A nanobody against an amino acid kinase domain

A tryptophan on a short helix is the landmark of this site on the aspartate/glutamate/uridylate kinase domain-containing protein from Methyloceanibacter. The structures and outcomes described here all come from prediction, and none from experiment.

Target sequence: MNAPLPTSASRRHASAARPAVVKLGGSVVRAGTLNGWLDVIADAQRPIVLVPGGGALADEVRDCQRQLGFGDVTAHRMALLAMDQLAWAIAGMRPGYEVGTAVEDLCATLQRGLIAVWAPPRWSRTGRISKRRGG

Starting nanobody: QVQLQESGGGLVQPGGSLRLSCAASGSIESINLVGWYRQAPGKQREQVATITKRNRRGYADSVKGRFTISRDNAKNTVYLQMNSLKPEDTAVYYCNAANLDDNGRPERSWGQGTQVTVSS

Backbone model:
Amino acid sequence: MNAPLPTSASRRHASAARPAVVKLGGSVVRAGTLNGWLDVIADAQRPIVLVPGGGALADEVRDCQRQLGFGDVTAHRMALLAMDQLAWAIAGMRPGYEVGTAVEDLCATLQRGLIAVWAPPRWSRTGRISKRRGG
Amino acid sequence: QVQLQESGGGLVQPGGSLRLSCAASGSIESINLVGWYRQAPGKQREQVATITKRNRRGYADSVKGRFTISRDNAKNTVYLQMNSLKPEDTAVYYCNAANLDDNGRPERSWGQGTQVTVSS
Repeated sequence: MNAPLPTSASRRHASAARPAVVKLGGSVVRAGTLNGWLDVIADAQRPIVLVPGGGALADEVRDCQRQLGFGDVTAHRMALLAMDQLAWAIAGMRPGYEVGTAVEDLCATLQRGLIAVWAPPRWSRTGRISKRRGG
Repeated sequence: QVQLQESGGGLVQPGGSLRLSCAASGSIESINLVGWYRQAPGKQREQVATITKRNRRGYADSVKGRFTISRDNAKNTVYLQMNSLKPEDTAVYYCNAANLDDNGRPERSWGQGTQVTVSS
């Protein structure tokens, strides 16, 4: 007497309740296809969490590193921040895209039928509080 | 993964017209987005026109009013009608299919490209 397997309509409703995570790396931006992918994502009619790469902004980190001479750890941190910059750019380009940092933010965005653009914390909130003095 | 074949490129005088075709190896009705892109020598590839699964169309500002994208699901083909062609439209034109799979992973396919030359 177990429940039958979902029908195609029921499966579509269950699938729509489970978010897809879409990663758009820097190559997507460099290939000039970002706007097309944003149209695909908006047209998908399912919950989506978007994880953007840094694109051209991250490329500039390498140029800055060459010119200013800072190390790879610093360059890595800057590249993570460039991903956040692209996240905000996407939200500014398109209605229906909303940046979130915590899982709760993402869930709230998805419940409103919007696309969640994930900009996870690059420093923990406790890590920021524990930041070394005289840095 | 869908395979794409472009055709319809060629040499045309300024003010002329061409129609590009992008034939897909499978059903285009299920493809989330099909688009035309172009790349001129020494320039970055740029989006020209796109059409989504739900027939939302997008155009680059440089081609609005002159180019029209359409699709024929029965023929599994996407078209780009190019009117009032200018020398600046000279490029290799590529067809691209973009999909998200059931897990949300991006998939894309490019055609081989077709040359369009607009020359006096």

Numbering runs sequentially along each chain, with no antibody scheme. The target's W37 shares its helix with T33, G36, D39, V40 and D43. A loop carrying A44, Q45 and R46 follows, and a strand supplies V22. At the start, the binder's CDR3 covers W37, CDR1 lies over G36 and V40, and R54 in CDR2 forms a salt bridge with D43. Each round makes its changes on the running best.

Round 1 is A98I, at a CDR3 alanine resting against the target's W37. Predicted binding drops sharply. The model cannot place the variant reliably. Isoleucine branches right beside the backbone, and that shape may fit poorly here.

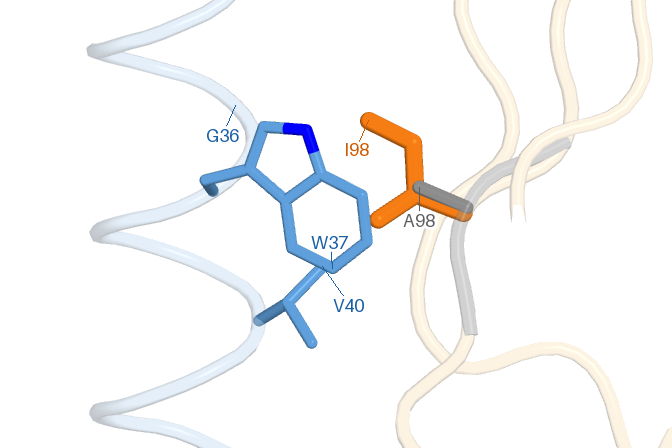
A98I overlaid on the earlier pose near target G36, W37 and V40, with the old side chain gray, the new one orange and target residues blue. Each close-up shows one of several predicted models, with close polar atoms joined by dashes; only those that persist from model to model count as bonds in the text.

Round 2 is N32Q+T50M+G104E. The binder's N32 lies against target V40, T50 grazes D39, and G104 brushes V21 and V22. The variant is predicted to associate less readily than the running best. Its pose is uncertain. A charge beside the target's valines could be costly, but no change is isolated.

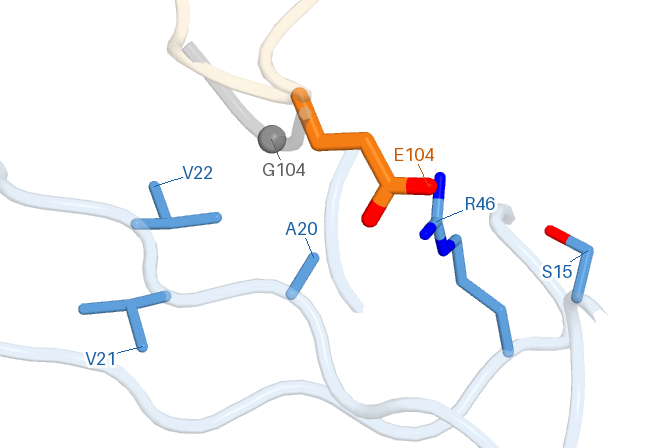
G104E overlaid on the earlier pose near target A20, V21, V22 and R46.

Round 3 is L33A+K53S+G104A. In CDR1, L33 covers target G36 and V40, while K53 in CDR2 skims D43 and G104 in CDR3 skims the strand. The binder ends up with about the same predicted binding, so the starting design stays. Its A33 only grazes V40, S53 has no lasting partner, and A104 brushes target A20, V21 and V22. These smaller or similarly small side chains seem tolerated together.

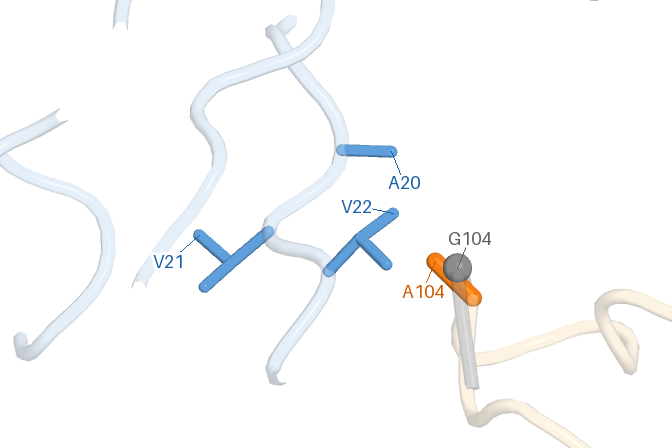
G104A beside target A20, V21 and V22.

Round 4 is R56V, at a CDR2 arginine in faint contact with target A42. With this variant, binding is expected to decrease relative to the running best. No dependable pose emerges. The faint contact explains little, though losing a positive charge near the target's D39 and D43 may matter.

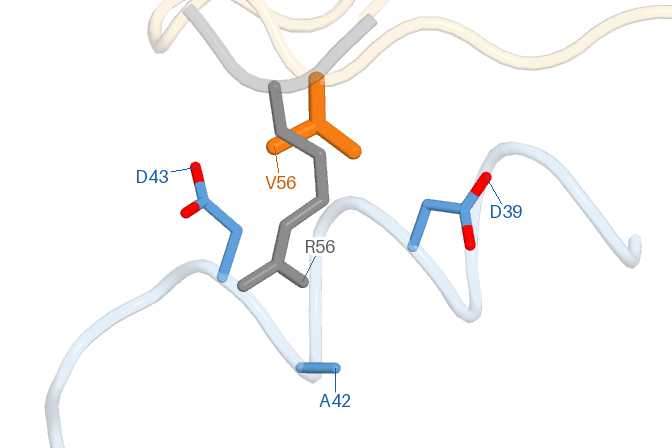
R56V near target D39, A42 and D43.

Round 5 is P106V, where the CDR3 proline leans on target W37. The prediction is probably indistinguishable from the running best, and the change is not kept. Valine leans on the same ring, suggesting that another compact nonpolar side chain can do the job.

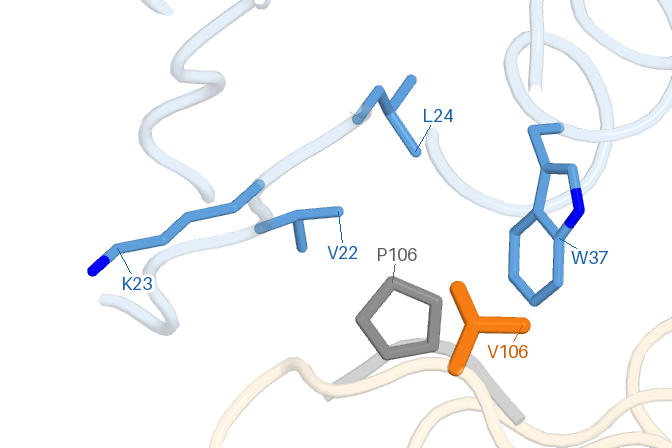
P106V among target V22, K23, L24 and W37.

Round 6 is L33A alone, shortening the leucine over target G36 and V40. Predicted binding stays put, and leucine remains. Alanine just reaches V40, while the binder's Q47 gains contact with target N35 and its R54 gains a backbone hydrogen bond to D43. These gains may offset the lost packing.

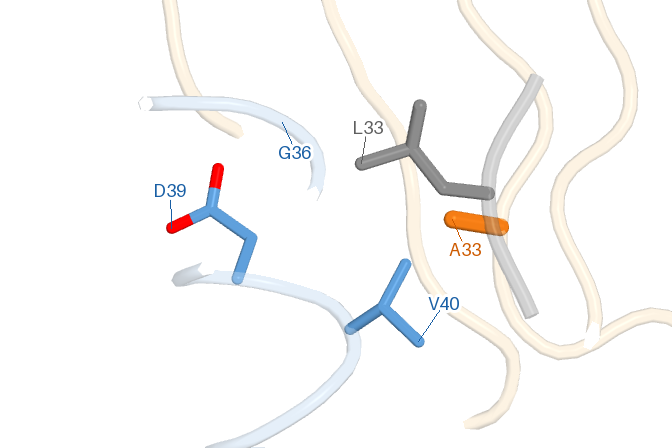
L33A facing target G36, D39 and V40.

Round 7 is D102E, at a CDR3 aspartate with no persistent target contact. The variant is modelled to associate as readily as the running best and is set aside. Glutamate finds no partner either, which probably explains why its extra length makes no difference.

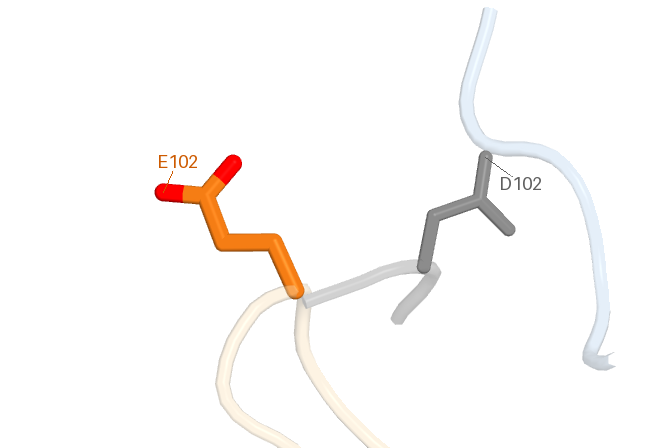
D102E with the old binder overlaid on the new pose and no target residue close enough to draw.

Round 8 is N32I+R56Y+D102S. The binder's N32 meets target V40, R56 grazes A42, and D102 has no regular partner. The binder ends up with far worse predicted binding. Its placement is unresolved. Both N32 and R56 were also replaced in earlier setbacks, but the blame cannot be divided.

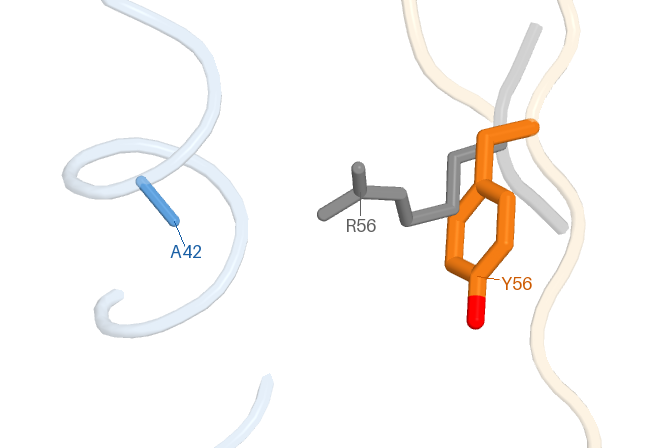
R56Y overlaid on the earlier pose beside target A42.

Round 9 is A98L, returning to the alanine against target W37. Here binding is expected to increase, and the variant becomes the running best. Leucine reaches target G36 and V40 as well as W37. Glycine has no side chain, so it leaves a hollow on the helix that leucine plausibly fills. Isoleucine is the same size, which points to shape: leucine branches one carbon farther from the backbone.

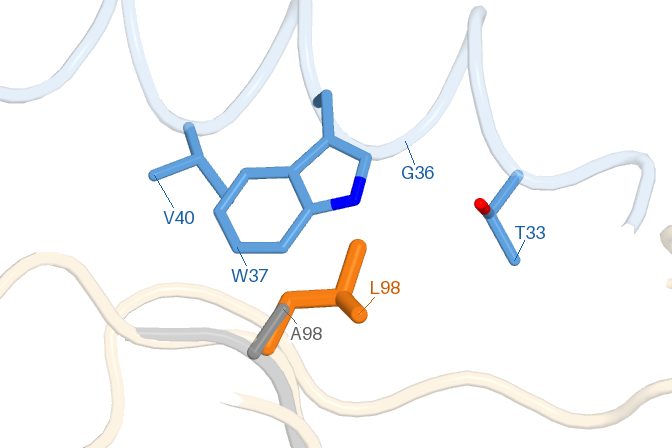
A98L among target T33, G36, W37 and V40.

Round 10 tries L33A with L98 in place, again trimming the contact with target G36 and V40. The prediction comes out much like the running best, so L33 stays. Alanine skims V40, and the binder's T52 and R56 settle against target D39. Neighbours again appear to compensate.

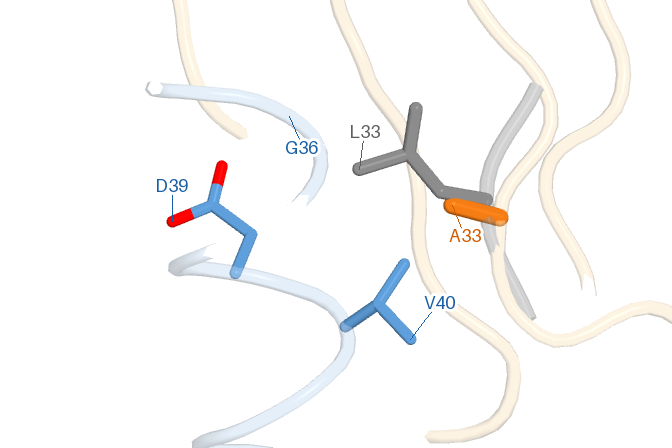
L33A beside target G36, D39 and V40.

Round 11 is I31D, at a CDR1 isoleucine with no sustained target contact. Predicted binding falls steeply. The model settles on no trustworthy pose, and the contacts do not explain the loss. One possibility is that the change disturbs the shape of CDR1 in this sequence.

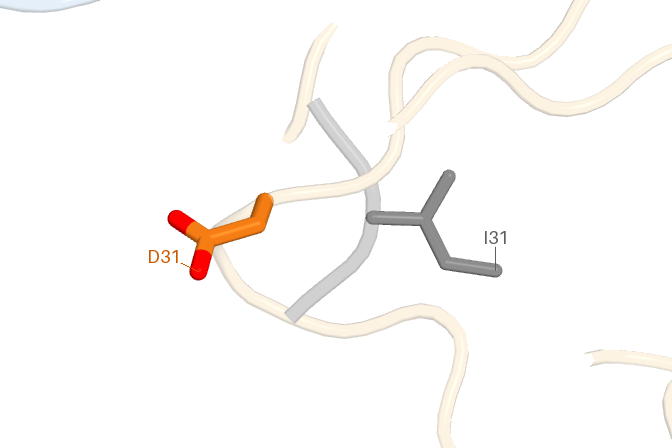
I31D overlaid on the earlier pose, with no target residue close enough to draw.

Round 12 is E29G+N32S+N99W. In CDR1, E29 has no stable partner and N32 lies on target V40, while N99 in CDR3 brushes W37. The variant is predicted to associate far less readily than the running best. It cannot be positioned with confidence. Every variant replacing N32 so far has lost ground, though always alongside other changes.

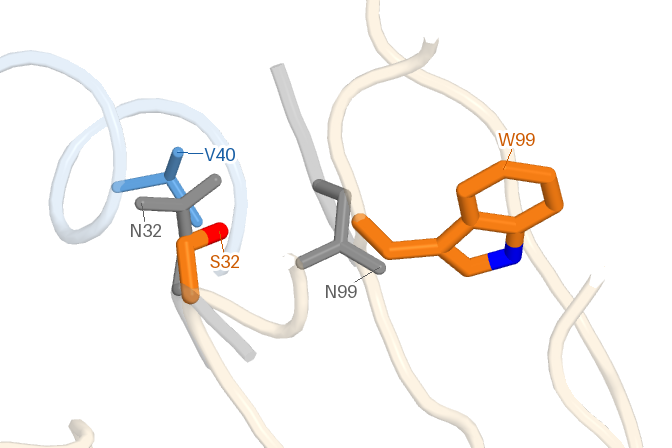
N32S and N99W overlaid on the earlier pose near target V40.

Round 13 is N99W alone, at the asparagine that brushes target W37. The binder ends up binding worse in the prediction. The new tryptophan still only brushes W37, while the binder's framework Y37 loses target T33 and its L100 loses V22 and V40. In this setting the bulk seems to shift neighbours without adding packing of its own.

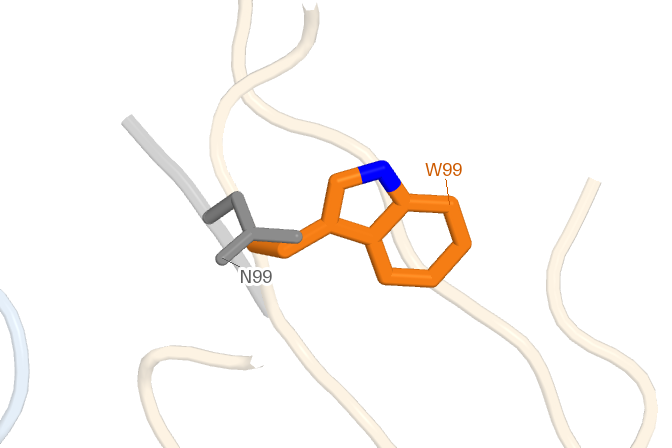
N99W, with no target residue close enough to draw.

Round 14 is K53F+L98Y+D101G. The binder's K53 skims target D43, L98 sits against G36, W37 and V40, and D101 grazes R46. Binding is expected to decrease greatly relative to the running best. The pose is unreliable. Tyrosine may be too large for the space leucine fills, though the other changes could contribute.

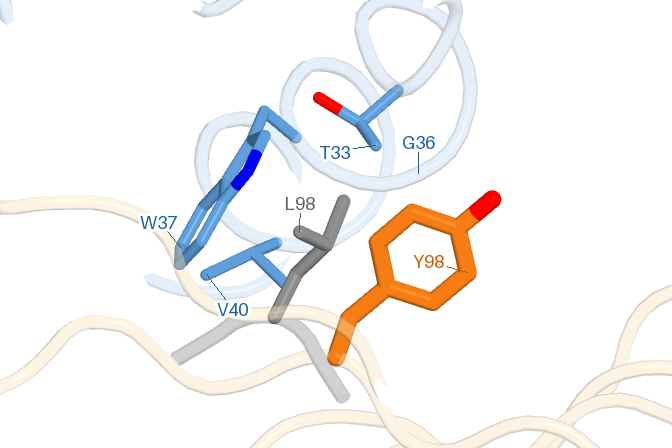
L98Y among target T33, G36, W37 and V40.

Round 15 is T52E+L98Y+D102E. In CDR2, T52 touches and hydrogen-bonds to target D43. In CDR3, L98 occupies its helix patch and the backbone of D102 hydrogen-bonds to R46. The variant is predicted to be much looser than the running best. No convincing arrangement is found. Besides repeating the tyrosine, it puts an acid next to the target's D43, where repulsion is plausible.

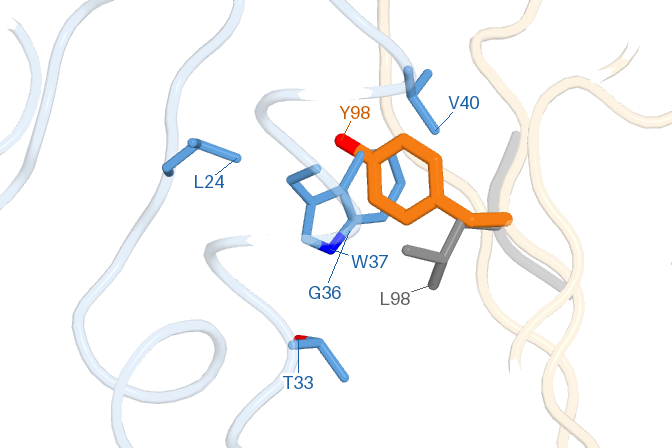
L98Y overlaid on the earlier pose near target T33, G36, W37 and V40.

Round 16 is K53S+R56Y+L100Y. The binder's K53 skims target D43, R56 forms a salt bridge with it in the running best, and L100 nestles against V22, W37 and V40. Predicted binding goes down a long way. The variant's position is left uncertain. Losing the salt bridge and crowding the nonpolar patch are both candidates, and K53S was tolerated in round 3.

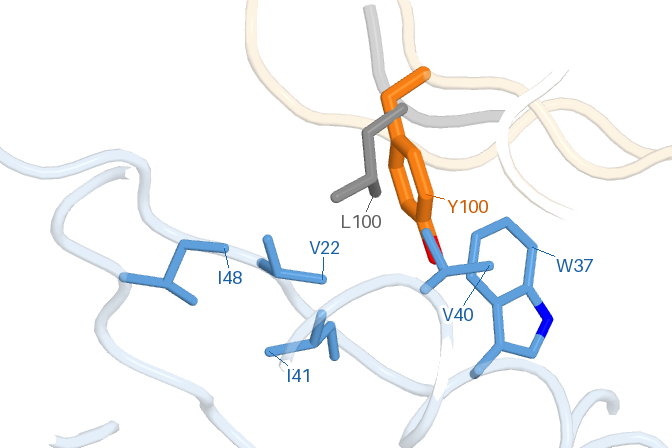
L100Y overlaid on the earlier pose near target V22, W37 and V40.

Round 17 is I31D+N99W+G104A. The binder's I31 has no regular partner, N99 brushes target W37, and G104 brushes A20, V21 and V22. The variant is predicted to associate far more readily and becomes the running best. Its D31 now rests against target A44 and forms a salt bridge with R46, while W99 and A104 touch only lightly. The binder's T52 gains target D39, its N32 and L98 lose V40, and its Y37 loses T33. The salt bridge is a tempting explanation, but I31D and N99W each hurt alone. The gain seems to depend on the combination, perhaps through a shift of the loops that brings D31 within reach of R46.

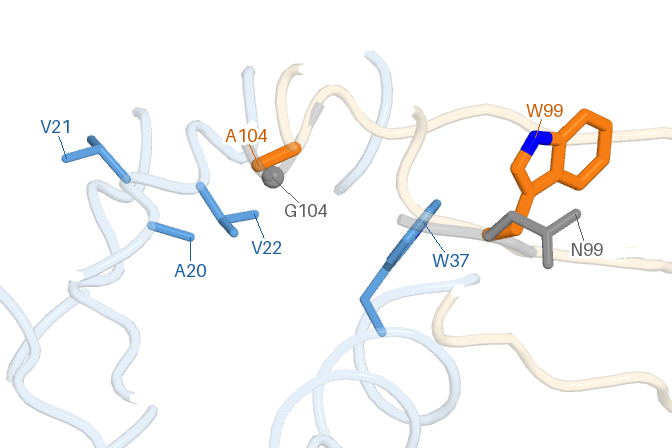
G104A and N99W near target A20, V21, V22 and W37.

The best design overall carries I31D+A98L+N99W+G104A. It is predicted to bind far better than the start, with moderate confidence in the modelled interface.

Final nanobody: QVQLQESGGGLVQPGGSLRLSCAASGSIESDNLVGWYRQAPGKQREQVATITKRNRRGYADSVKGRFTISRDNAKNTVYLQMNSLKPEDTAVYYCNALWLDDNARPERSWGQGTQVTVSS

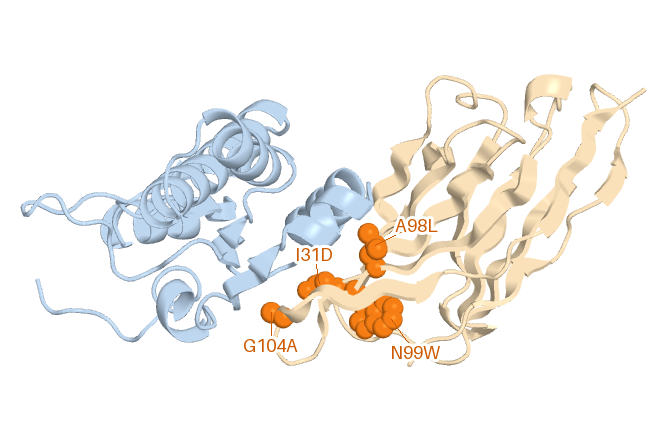
The final complex, with the target pale blue, the binder pale orange and the side chains that differ from the start as orange spheres.

The predictions favor nonpolar side chains around the target's W37. Leucine at binder position 98 covers G36 and W37, leucine at 100 spans V22, W37 and V40, and proline or valine at 106 meets the ring. Binder position 33 accepts leucine or alanine. Toward the end of the helix the preference turns polar: the binder's T52 and R54 hydrogen-bond to target D43, R54 also reaches Q45, and arginine is favored over valine at 56. An aspartate at binder position 31 can pair with target R46, but is favored only together with W99 and A104.

The predictions argue against isoleucine at binder position 98, and against I31D or N99W alone. With less certainty, since these changes came only in groups, they also discourage tyrosine at 56, 98 or 100, an acid at 52 or 104, and replacing the binder's N32.